# Designing an antibody against a MarR-family transcriptional regulator from Acetobacteraceae

Target sequence: MRDGRRDLSARQLGVLTTLALQPELNTIRSLAVHLRVSKPAITRAVDRLEAEGLAKRRPDPKDRRSVCVGISPAGSSYLDDIEVGLLKSTMAEA

Starting antibody Fv, with the heavy chain (HC) and light chain (LC) each numbered sequentially: VH: EVQLVESGGGLVQPGGSLRLSCAASGYTFTDYWIHWVRQAPGKGLEWVARVLPRTGATSYNQKFKGRFTLSVDNSKNTAYLQMNSLRAEDTAVYYCARGWGDWWGQGTLVTVSS VL: DIQMTQSPSSLSASVGDRVTITCRSSQSLLDYNGINYLHWYQQKPGKAPKLLIYTASILASGVPSRFSGSGSGTDFTLTISSLQPEDFATYFCSQDYTIPETFGQGTKVEIK

Predicted starting complex, target first:
């Protein structure tokens, strides 16, 4: 587990997980619809994820006025570390 | 028309401090990261740091953290790079750039001379 | 940090020539969506860098169609299909997939 500076809220983790598992849901609007929260709440979550280096905004190649969000290598590693931690916890209970 | 204008460069002694400014206009300042990138004479480009004006959040090249600090003043659409404990190897042109590198200022020269 | 290595360091060519510059990253720049976080810049003496290509292959606004980018993962190419007098400059690749963002050392293109 990383230090407390990397603890994400449930909303932030939901966005990060969505970007990893359902990459077509990569706009503020689509994330807001999927997670059933407001667009400003998604904007704040993405801002935090970007500041931590876990996600990145980029221009949509088809419409440069539009912005897409992608998971970064650090974001993927963060999710992998959570998965490994859950596996270890499950194995300890066995 | 997007404009980024750096200022605050100049000659400074080793160990000294300077504050660079990046004044932005022509777009919504709070929507884009502002990056600082430097270029030593005859050398390539080196990423220094970034700030998101909406939140004040920053990311630093670890090489400079502790000596360089970013801040913003949203009332002036301006980002600042505070540089402390300057060394000769910090001599460079310092550029600010918008988000995805689609717009850059013209740069400001910092010379650190013993 | 991701290292970016360009080749060649310099080249000379005539107007009308096809020019190819390569960039190799020490780690893959390809994300889950198939996006390569590799960008190309042009820099003329005394000027700031100008974005040419973003995400490996997409032309930036106002960039002539003689410029193109290709490649994926760790190996990328910038091509100028027919070199023009205004194209002499230094060209840099960059990555913004990880922090710190990093740049190649540059390729100087000179006109014969």
């Amino acid at each position: 587990m990383r230090d407390g500076r990397r603890d994400l809220s449930a909303r932030q983790l939901g966005v990060l997980t969505t970007l990893a598992l359902q990459p077509e849901l990569n706009t503020i609007r689509s994330l807001a619809v999927h997670l059933r929260v407001s667009k400003p709440a998604i904007t704040r979550a993405v801002d935090r994820l970007e500041a931590e280096g876990l996600a990145k905004r980029r221009p949509d190649p088809k419409d440069r006025r539009s912005v897409c969000v992608g998971i970064s290598p650090a974001g993927s590693s963060y999710l992998d570390d959570i998965e490994v931690g859950l596996l270890k916890s499950t194995m300890a209970e066995a | 028309e997007v404009q980024l204008v750096e200022s605050g460069g100049g000659l400074v002694q080793p160990g000294g401090s300077l504050r660079l400014s990046c004044a932005a206009s022509g777009y919504t300042f709070t929507d884009y990261w502002i990056h600082w990138v430097r270029q030593a004479p005859g050398k390539g480009l080196e990423w220094v740091a970034r700030v998101l004006p909406r939140t004040g959040a920053t990311s630093y090249n670890q090489k400079f953290k502790g000596r360089f600090t970013l801040s913003v003043d949203n009332s002036k659409n301006t980002a600042y790079l505070q540089m402390n404990s300057l060394r000769a190897e910090d001599t460079a042109v310092y550029y600010c750039a918008r988000g995805w590198g689609d717009w850059w200022g013209q740069g400001t020269l910092v010379t650190v001379s013993s | 940090d991701i290292q970016m290595t360009q080749s060649p360091s310099s080249l000379s060519a005539s107007v009308g020539d096809r020019v190819t510059i390569t960039c190799r990253s020490s780690q893959s720049l390809l994300d889950y969506n198939g996006i390569n976080y590799l960008h190309w810049y042009q820099q003329k003496p005394g000027k700031a860098p100008k974005l040419l290509i973003y995400t490996a292959s997409i032309l930036a606004s106002g960039v002539p169609s003689r410029f193109s980018g290709s490649g994926s993962g760790t190996d990328f190419t910038l091509t100028i299909s027919s070199l023009q007098p205004e194209d002499f400059a230094t060209y840099f690749c960059s990555q913004d997939y990880t922090i710190p963002e990093t740049f190649g050392q540059g390729t100087k293109v000179e006109i014969k």

All structures and binding effects described here are computed predictions, and none has been measured.

## The CDR-H2 loop

What does HC R54G, in CDR-H2, do to the starting design?

Prediction: The candidate is expected to bind much more weakly. HC Arg54 forms a salt bridge with Asp47 on a target helix and rests against target Thr43, although it also lies near the like-charged target Arg57. Glycine offers neither charge nor reach, and the candidate cannot be placed reliably on the target. The starting design remains the running best.

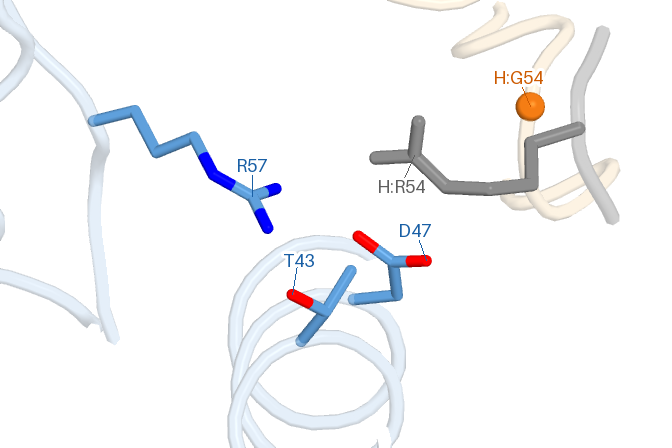
HC R54G is overlaid on the earlier pose near target Thr43, Asp47 and Arg57, with the old side chain in gray, the new residue in orange and the target's residues in blue. These views use one predicted model apiece and draw its polar contacts as dashes; the description keeps to bonds found in a majority of the models.

How does HC R54L compare with the running best?

Prediction: It too is predicted to bind much more weakly, and its position on the target is uncertain. Leucine supplies bulk but cannot pair with target Asp47. Together with the glycine result, this suggests that the salt bridge is worth more than any relief from repulsion by target Arg57.

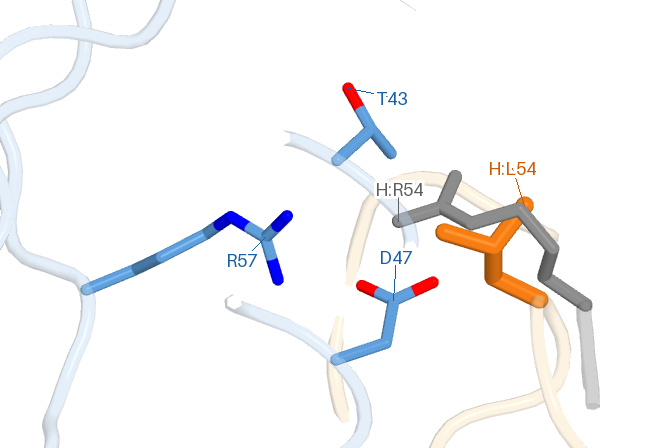
HC R54L is overlaid on the earlier pose beside target Thr43, Asp47 and Arg57.

## The light-chain loops and heavy-chain partners

What follows from LC I58L, in CDR-L2?

Prediction: Computed binding is about the same. LC Ile58 lies against Pro61 in a target loop, and leucine keeps that contact. The two are nonpolar and equal in size, so branching seems to matter little here. The substitution is not kept.

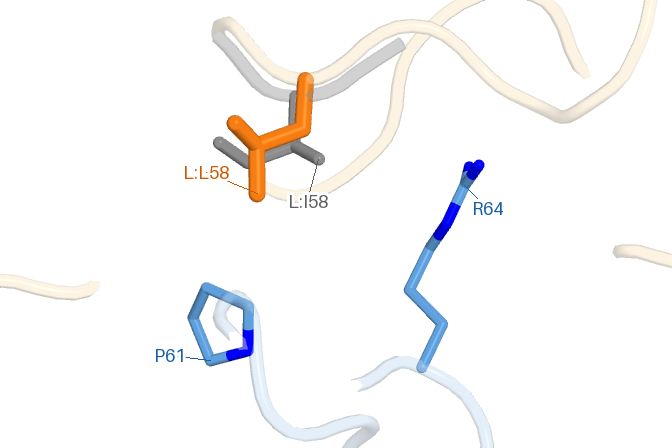
LC I58L is shown with target Pro61 and Arg64.

What happens when HC R50N, HC W100M and LC Y32F are combined?

Prediction: This candidate is predicted to bind much more weakly, with no dependable placement. In the running best, HC Arg50 in CDR-H2 hydrogen-bonds to the backbone of target Glu50. HC Trp100 in CDR-H3 bonds to the backbone of target Arg57 and covers target Arg58, Pro59 and Val67. LC Tyr32 in CDR-L1 bonds to target Ser76.

Asparagine has less reach than arginine, methionine lacks tryptophan's ring and NH donor, and phenylalanine lacks the hydroxyl. Any of these losses could contribute.

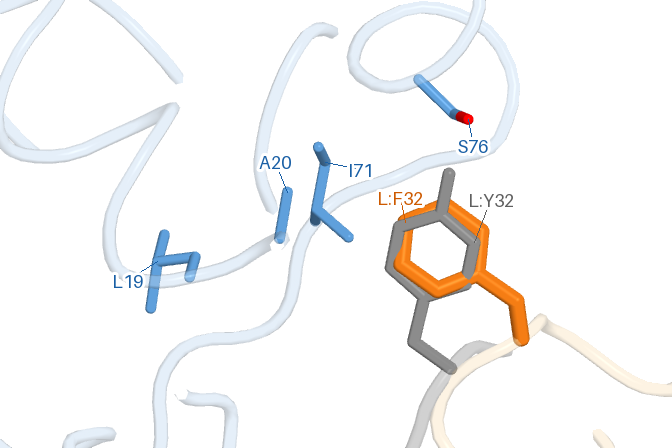
LC Y32F is shown with target Leu19, Ala20, Ile71 and Ser76.

How does a candidate with LC Y32F, I35N and I58Y fare?

Prediction: It binds more weakly in the model. LC Phe32 still touches target Ala20 and Ile71 but gives up the hydrogen bond to Ser76. In CDR-L1, LC Ile35 lay against target Arg58, whereas the polar Asn35 finds no lasting partner. LC Tyr58 retains the contact with target Pro61. The lost contacts are plausible causes, but their effects cannot be separated.

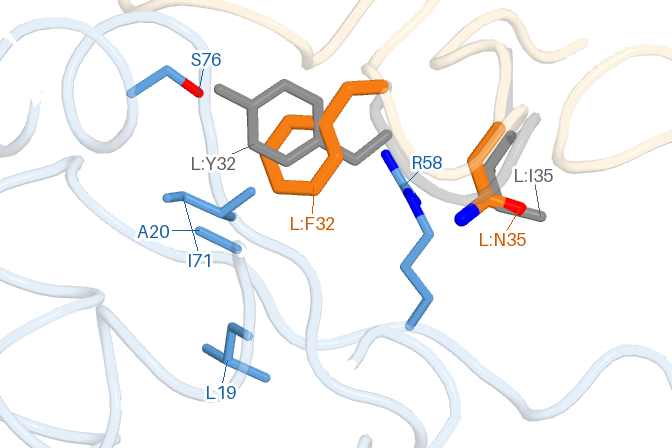
LC Y32F and I35N are shown with target Leu19, Ala20, Arg58, Ile71 and Ser76.

What is the effect of HC R54P with LC Y32R and LC L59I?

Prediction: The combination is expected to bind much more weakly, and the model settles on no clear arrangement. Proline removes the charge that paired with target Asp47. LC Arg32 puts a charge where a ring met the nonpolar target Ala20 and Ile71, while LC Leu59 in CDR-L2 only grazed target Arg64. Losing HC Arg54 could suffice, given the single substitutions there, but the others may add to it.

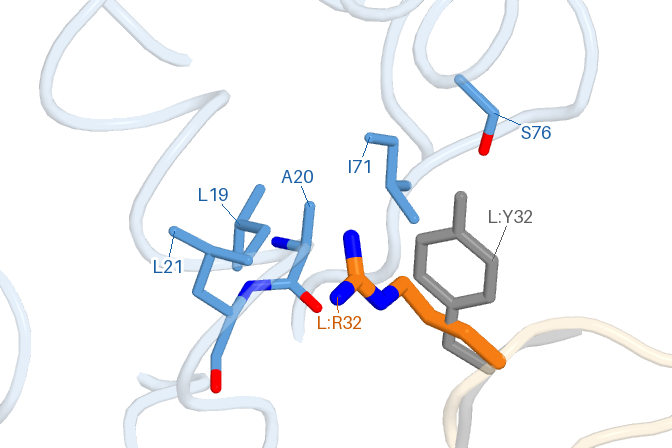
LC Y32R is overlaid on the earlier pose near target Leu19, Ala20, Leu21, Ile71 and Ser76.

## Along CDR-L1

What does LC Y37P do?

Prediction: The candidate is predicted to bind more tightly and becomes the running best. LC Tyr37 lay against Lys56 and Arg58 on a target strand, and the smaller proline touches only Arg58.

Nearby contacts rearrange. LC Asn33 gains a hydrogen bond to the backbone of target Val69 and stops resting on target Pro23. LC Ile35 moves from target Arg58 to Pro61, and the backbone of LC Asp96 in CDR-L3 bonds to target Arg58. Removing the large ring, or restricting the backbone with proline, may let these loops sit better.

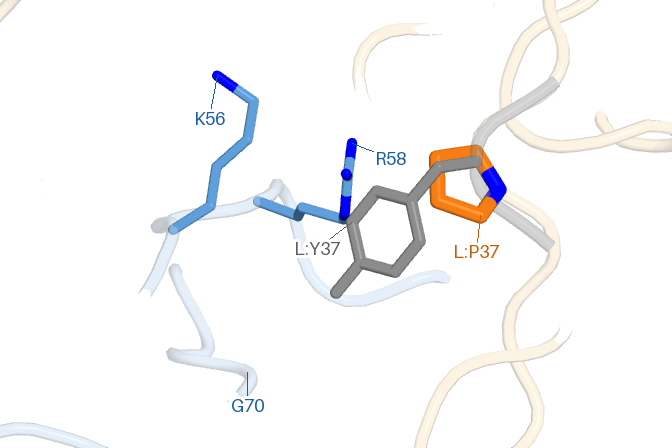
LC Y37P is shown with target Lys56, Arg58 and Gly70.

With LC Pro37 in place, what comes of LC Y32D?

Prediction: Modelled binding is tighter, so this substitution is carried forward. Aspartate keeps the hydrogen bond to target Ser76 but gives up tyrosine's packing against target Ala20, Ile71 and Ser76. LC Asn33 now touches target Gly70 and bonds to the backbone of Ile71 instead of Val69, and HC Arg54 regains contact with target Thr43.

Meanwhile, HC Ser59 loses a bond to the backbone of target Ala51, and LC Ile35 leaves target Pro61. The benefit may come from this resettling, since position 32 itself gains no contact.

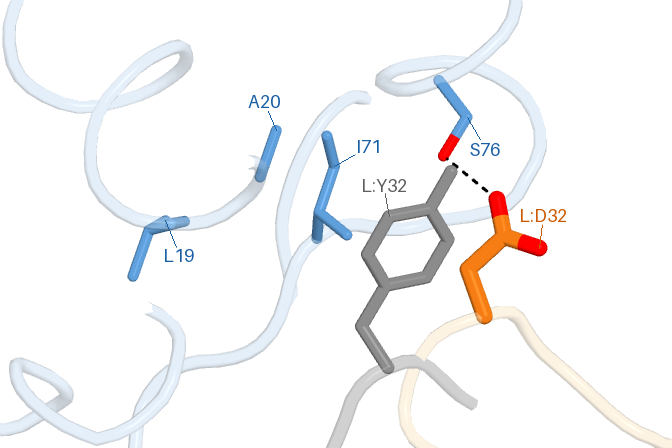
LC Y32D is shown with target Leu19, Ala20, Ile71 and Ser76.

## Across both chains

How do HC R54K, LC D32A and LC Y97R perform together?

Prediction: They yield a candidate predicted to bind much more weakly, with an unresolved position on the target. Lysine preserves the charge facing target Asp47 but lacks arginine's broad hydrogen-bonding head. LC Ala32 cannot bond to target Ser76 through its side chain, and LC Arg97 replaces a CDR-L3 ring that lay on target Pro73. Whether lysine alone would serve remains open.

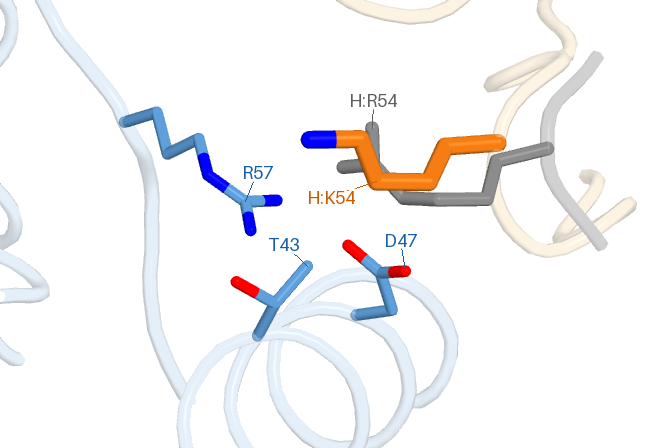
HC R54K is overlaid on the earlier pose beside target Thr43, Asp47 and Arg57.

What about HC G101Y with LC D32F and LC P100V?

Prediction: This candidate is expected to bind more tightly, and all three substitutions enter the running best. LC Phe32 trades the hydrogen bond to target Ser76 for packing against Pro73 and Ser76, at the start of a target helix. Proline offers a good nonpolar surface for an aromatic ring. LC Asp31 also reaches target Pro73 and LC Ile99 meets target Gly53, while LC Asn33 loses contact with target Gly70 and LC Pro37 with target Arg58.

HC position 101 in CDR-H3 and LC position 100 in CDR-L3 have no lasting target contact before or after, though they might shape their loops. No single substitution can take the credit. Phe32 appeared in earlier candidates predicted to bind more weakly, so its surroundings may matter.

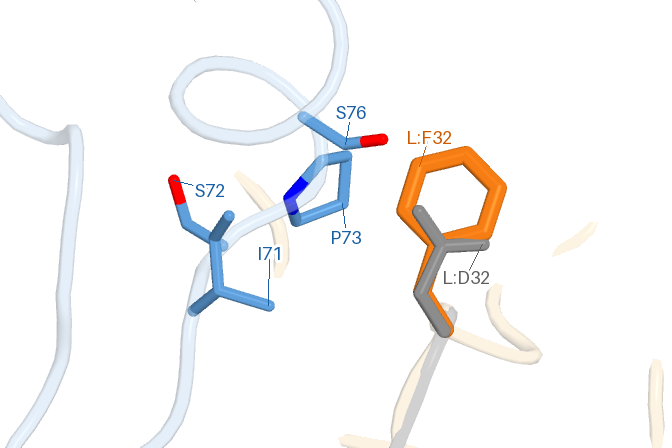
LC D32F is shown with target Ile71, Ser72, Pro73 and Ser76.

What results from HC R50E, LC S61G and LC E101L?

Prediction: The model expects much weaker binding and finds no trustworthy placement. HC Arg50 sits near the like-charged target Lys56, so glutamate might look attractive. However, it cannot donate arginine's hydrogen bond to the backbone of target Glu50, and it brings negative charge toward that acidic residue. LC Ser61 in CDR-L2 and LC Glu101 in CDR-L3 only brushed target Arg64 and Lys56, respectively. That makes HC R50E the likeliest cause, though it is not isolated.

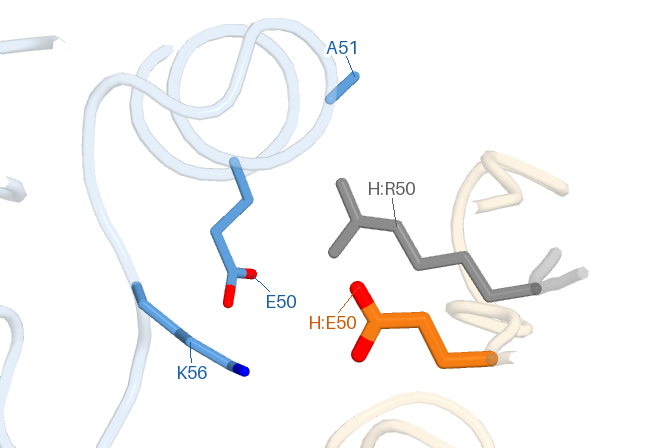
HC R50E is shown with target Glu50, Ala51 and Lys56.

## CDR-H1, CDR-L1 and CDR-H2

What does HC W33F, in CDR-H1, change?

Prediction: Expected binding is essentially unchanged, and the running best keeps tryptophan. HC Trp33 hydrogen-bonds to target Glu50 and lies against Glu50 and Ala51. Phenylalanine retains only the packing with Glu50, and LC Asp31 loses contact with target Pro73. An aromatic face seems sufficient here, even without the bond.

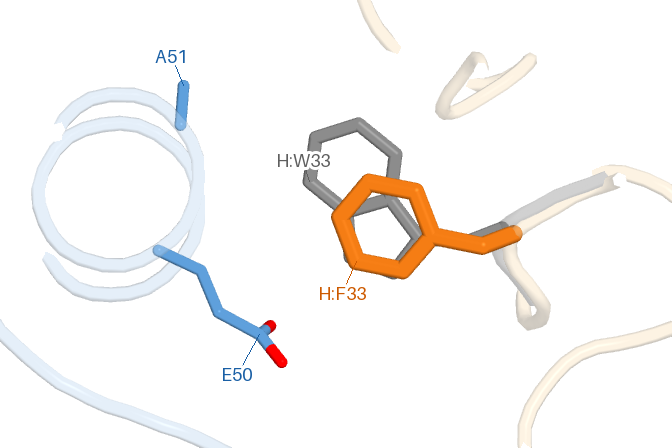
HC W33F is shown with target Glu50 and Ala51.

What if HC W33F comes with LC I35N and LC P37Y?

Prediction: This candidate is predicted to bind much more weakly. HC Phe33 again touches only target Glu50, and LC Asn35 scarcely reaches target Arg58, which isoleucine lay against. The restored LC Tyr37 meets target Lys56 and Pro73. LC Phe32 loses target Pro73, LC Asn33 its bond to the target Ile71 backbone, and framework LC Tyr54 its bond to target Arg58.

New contacts do not compensate, including a salt bridge between HC Asp102 and target Arg64. Since HC W33F alone made little difference, the LC substitutions are the likelier causes.

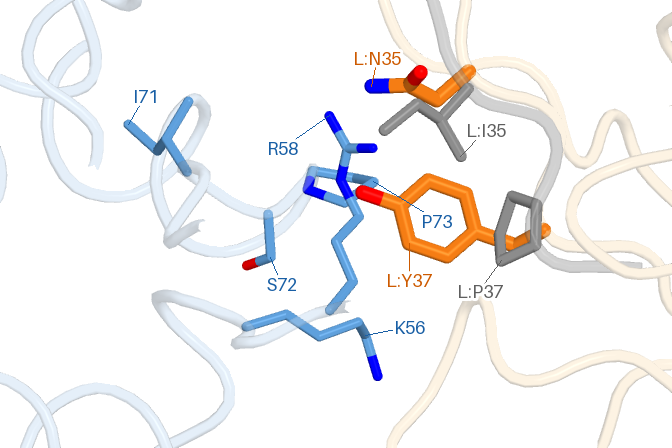
LC P37Y and I35N are shown with target Lys56, Arg58, Ile71, Ser72 and Pro73.

How does HC L52T, in CDR-H2, turn out?

Prediction: Computed binding is much weaker, and the placement is uncertain. HC Leu52 rests against target Asp47, the partner of HC Arg54. The shorter, more polar threonine may fail to fill that space or to shelter the salt bridge from water.

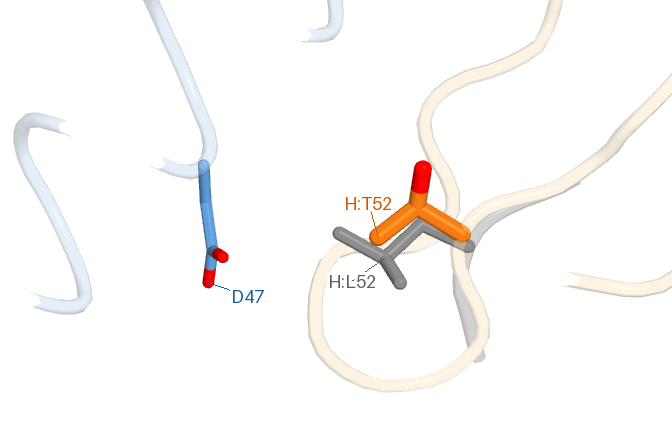
HC L52T is overlaid on the earlier pose beside target Asp47.

What does HC S59Y, also in CDR-H2, do?

Prediction: The candidate is expected to bind much more weakly and cannot be positioned with confidence. HC Ser59 makes only a glancing contact with target Ala51, so lost contacts do not explain the result. A large ring may simply crowd the end of that target helix.

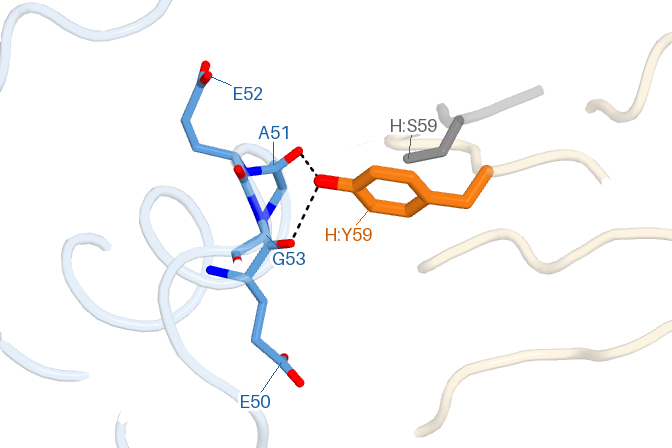
HC S59Y is shown with target Glu50, Ala51, Glu52 and Gly53.

## What this target wants

The best design overall carries HC G101Y and LC Y32F, Y37P and P100V. It is predicted to bind much more tightly than the starting design, with a confidently modelled interface.

Final sequence: VH: EVQLVESGGGLVQPGGSLRLSCAASGYTFTDYWIHWVRQAPGKGLEWVARVLPRTGATSYNQKFKGRFTLSVDNSKNTAYLQMNSLRAEDTAVYYCARGWYDWWGQGTLVTVSS VL: DIQMTQSPSSLSASVGDRVTITCRSSQSLLDFNGINPLHWYQQKPGKAPKLLIYTASILASGVPSRFSGSGSGTDFTLTISSLQPEDFATYFCSQDYTIVETFGQGTKVEIK

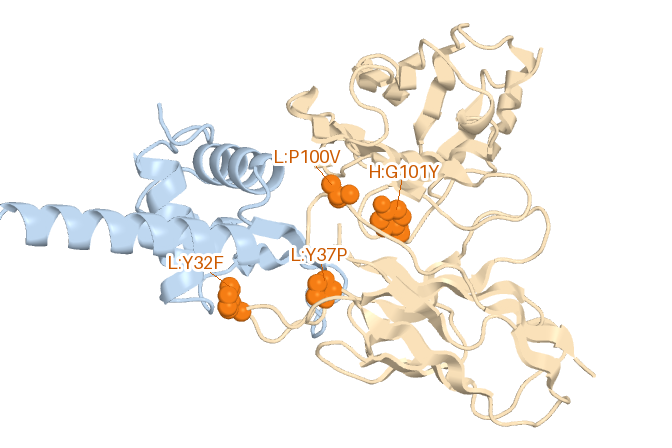
The whole final complex is shown with the target in pale blue, the binder in pale orange and the side chains that differ from the start as orange spheres.

Along the target helix from Thr43 to Ala51, the predictions favor HC Arg54 to pair with Asp47, the nonpolar HC Leu52 beside it, and an aromatic ring at HC position 33. HC Arg50 and Trp100 donate hydrogen bonds to the target backbone and seem worth keeping, although they were changed only in combinations.

At the target strand bearing Lys56 and Arg58, the predictions favor proline over tyrosine at LC position 37. They more tentatively support the nonpolar LC Ile35. In the final model, LC Asp96 pairs with both positive charges, and LC Asn33 bonds to the backbone of target Ile71. LC Phe32 and Tyr97 gather around target Pro73, though position 32 also accepts aspartate, which bonds to target Ser76.

The predictions argue against removing the charge at HC position 54, putting threonine at HC position 52, or placing a bulky ring at HC position 59. Charge reversal at HC position 50 and asparagine at LC position 35 also look unfavorable, on evidence from combinations alone.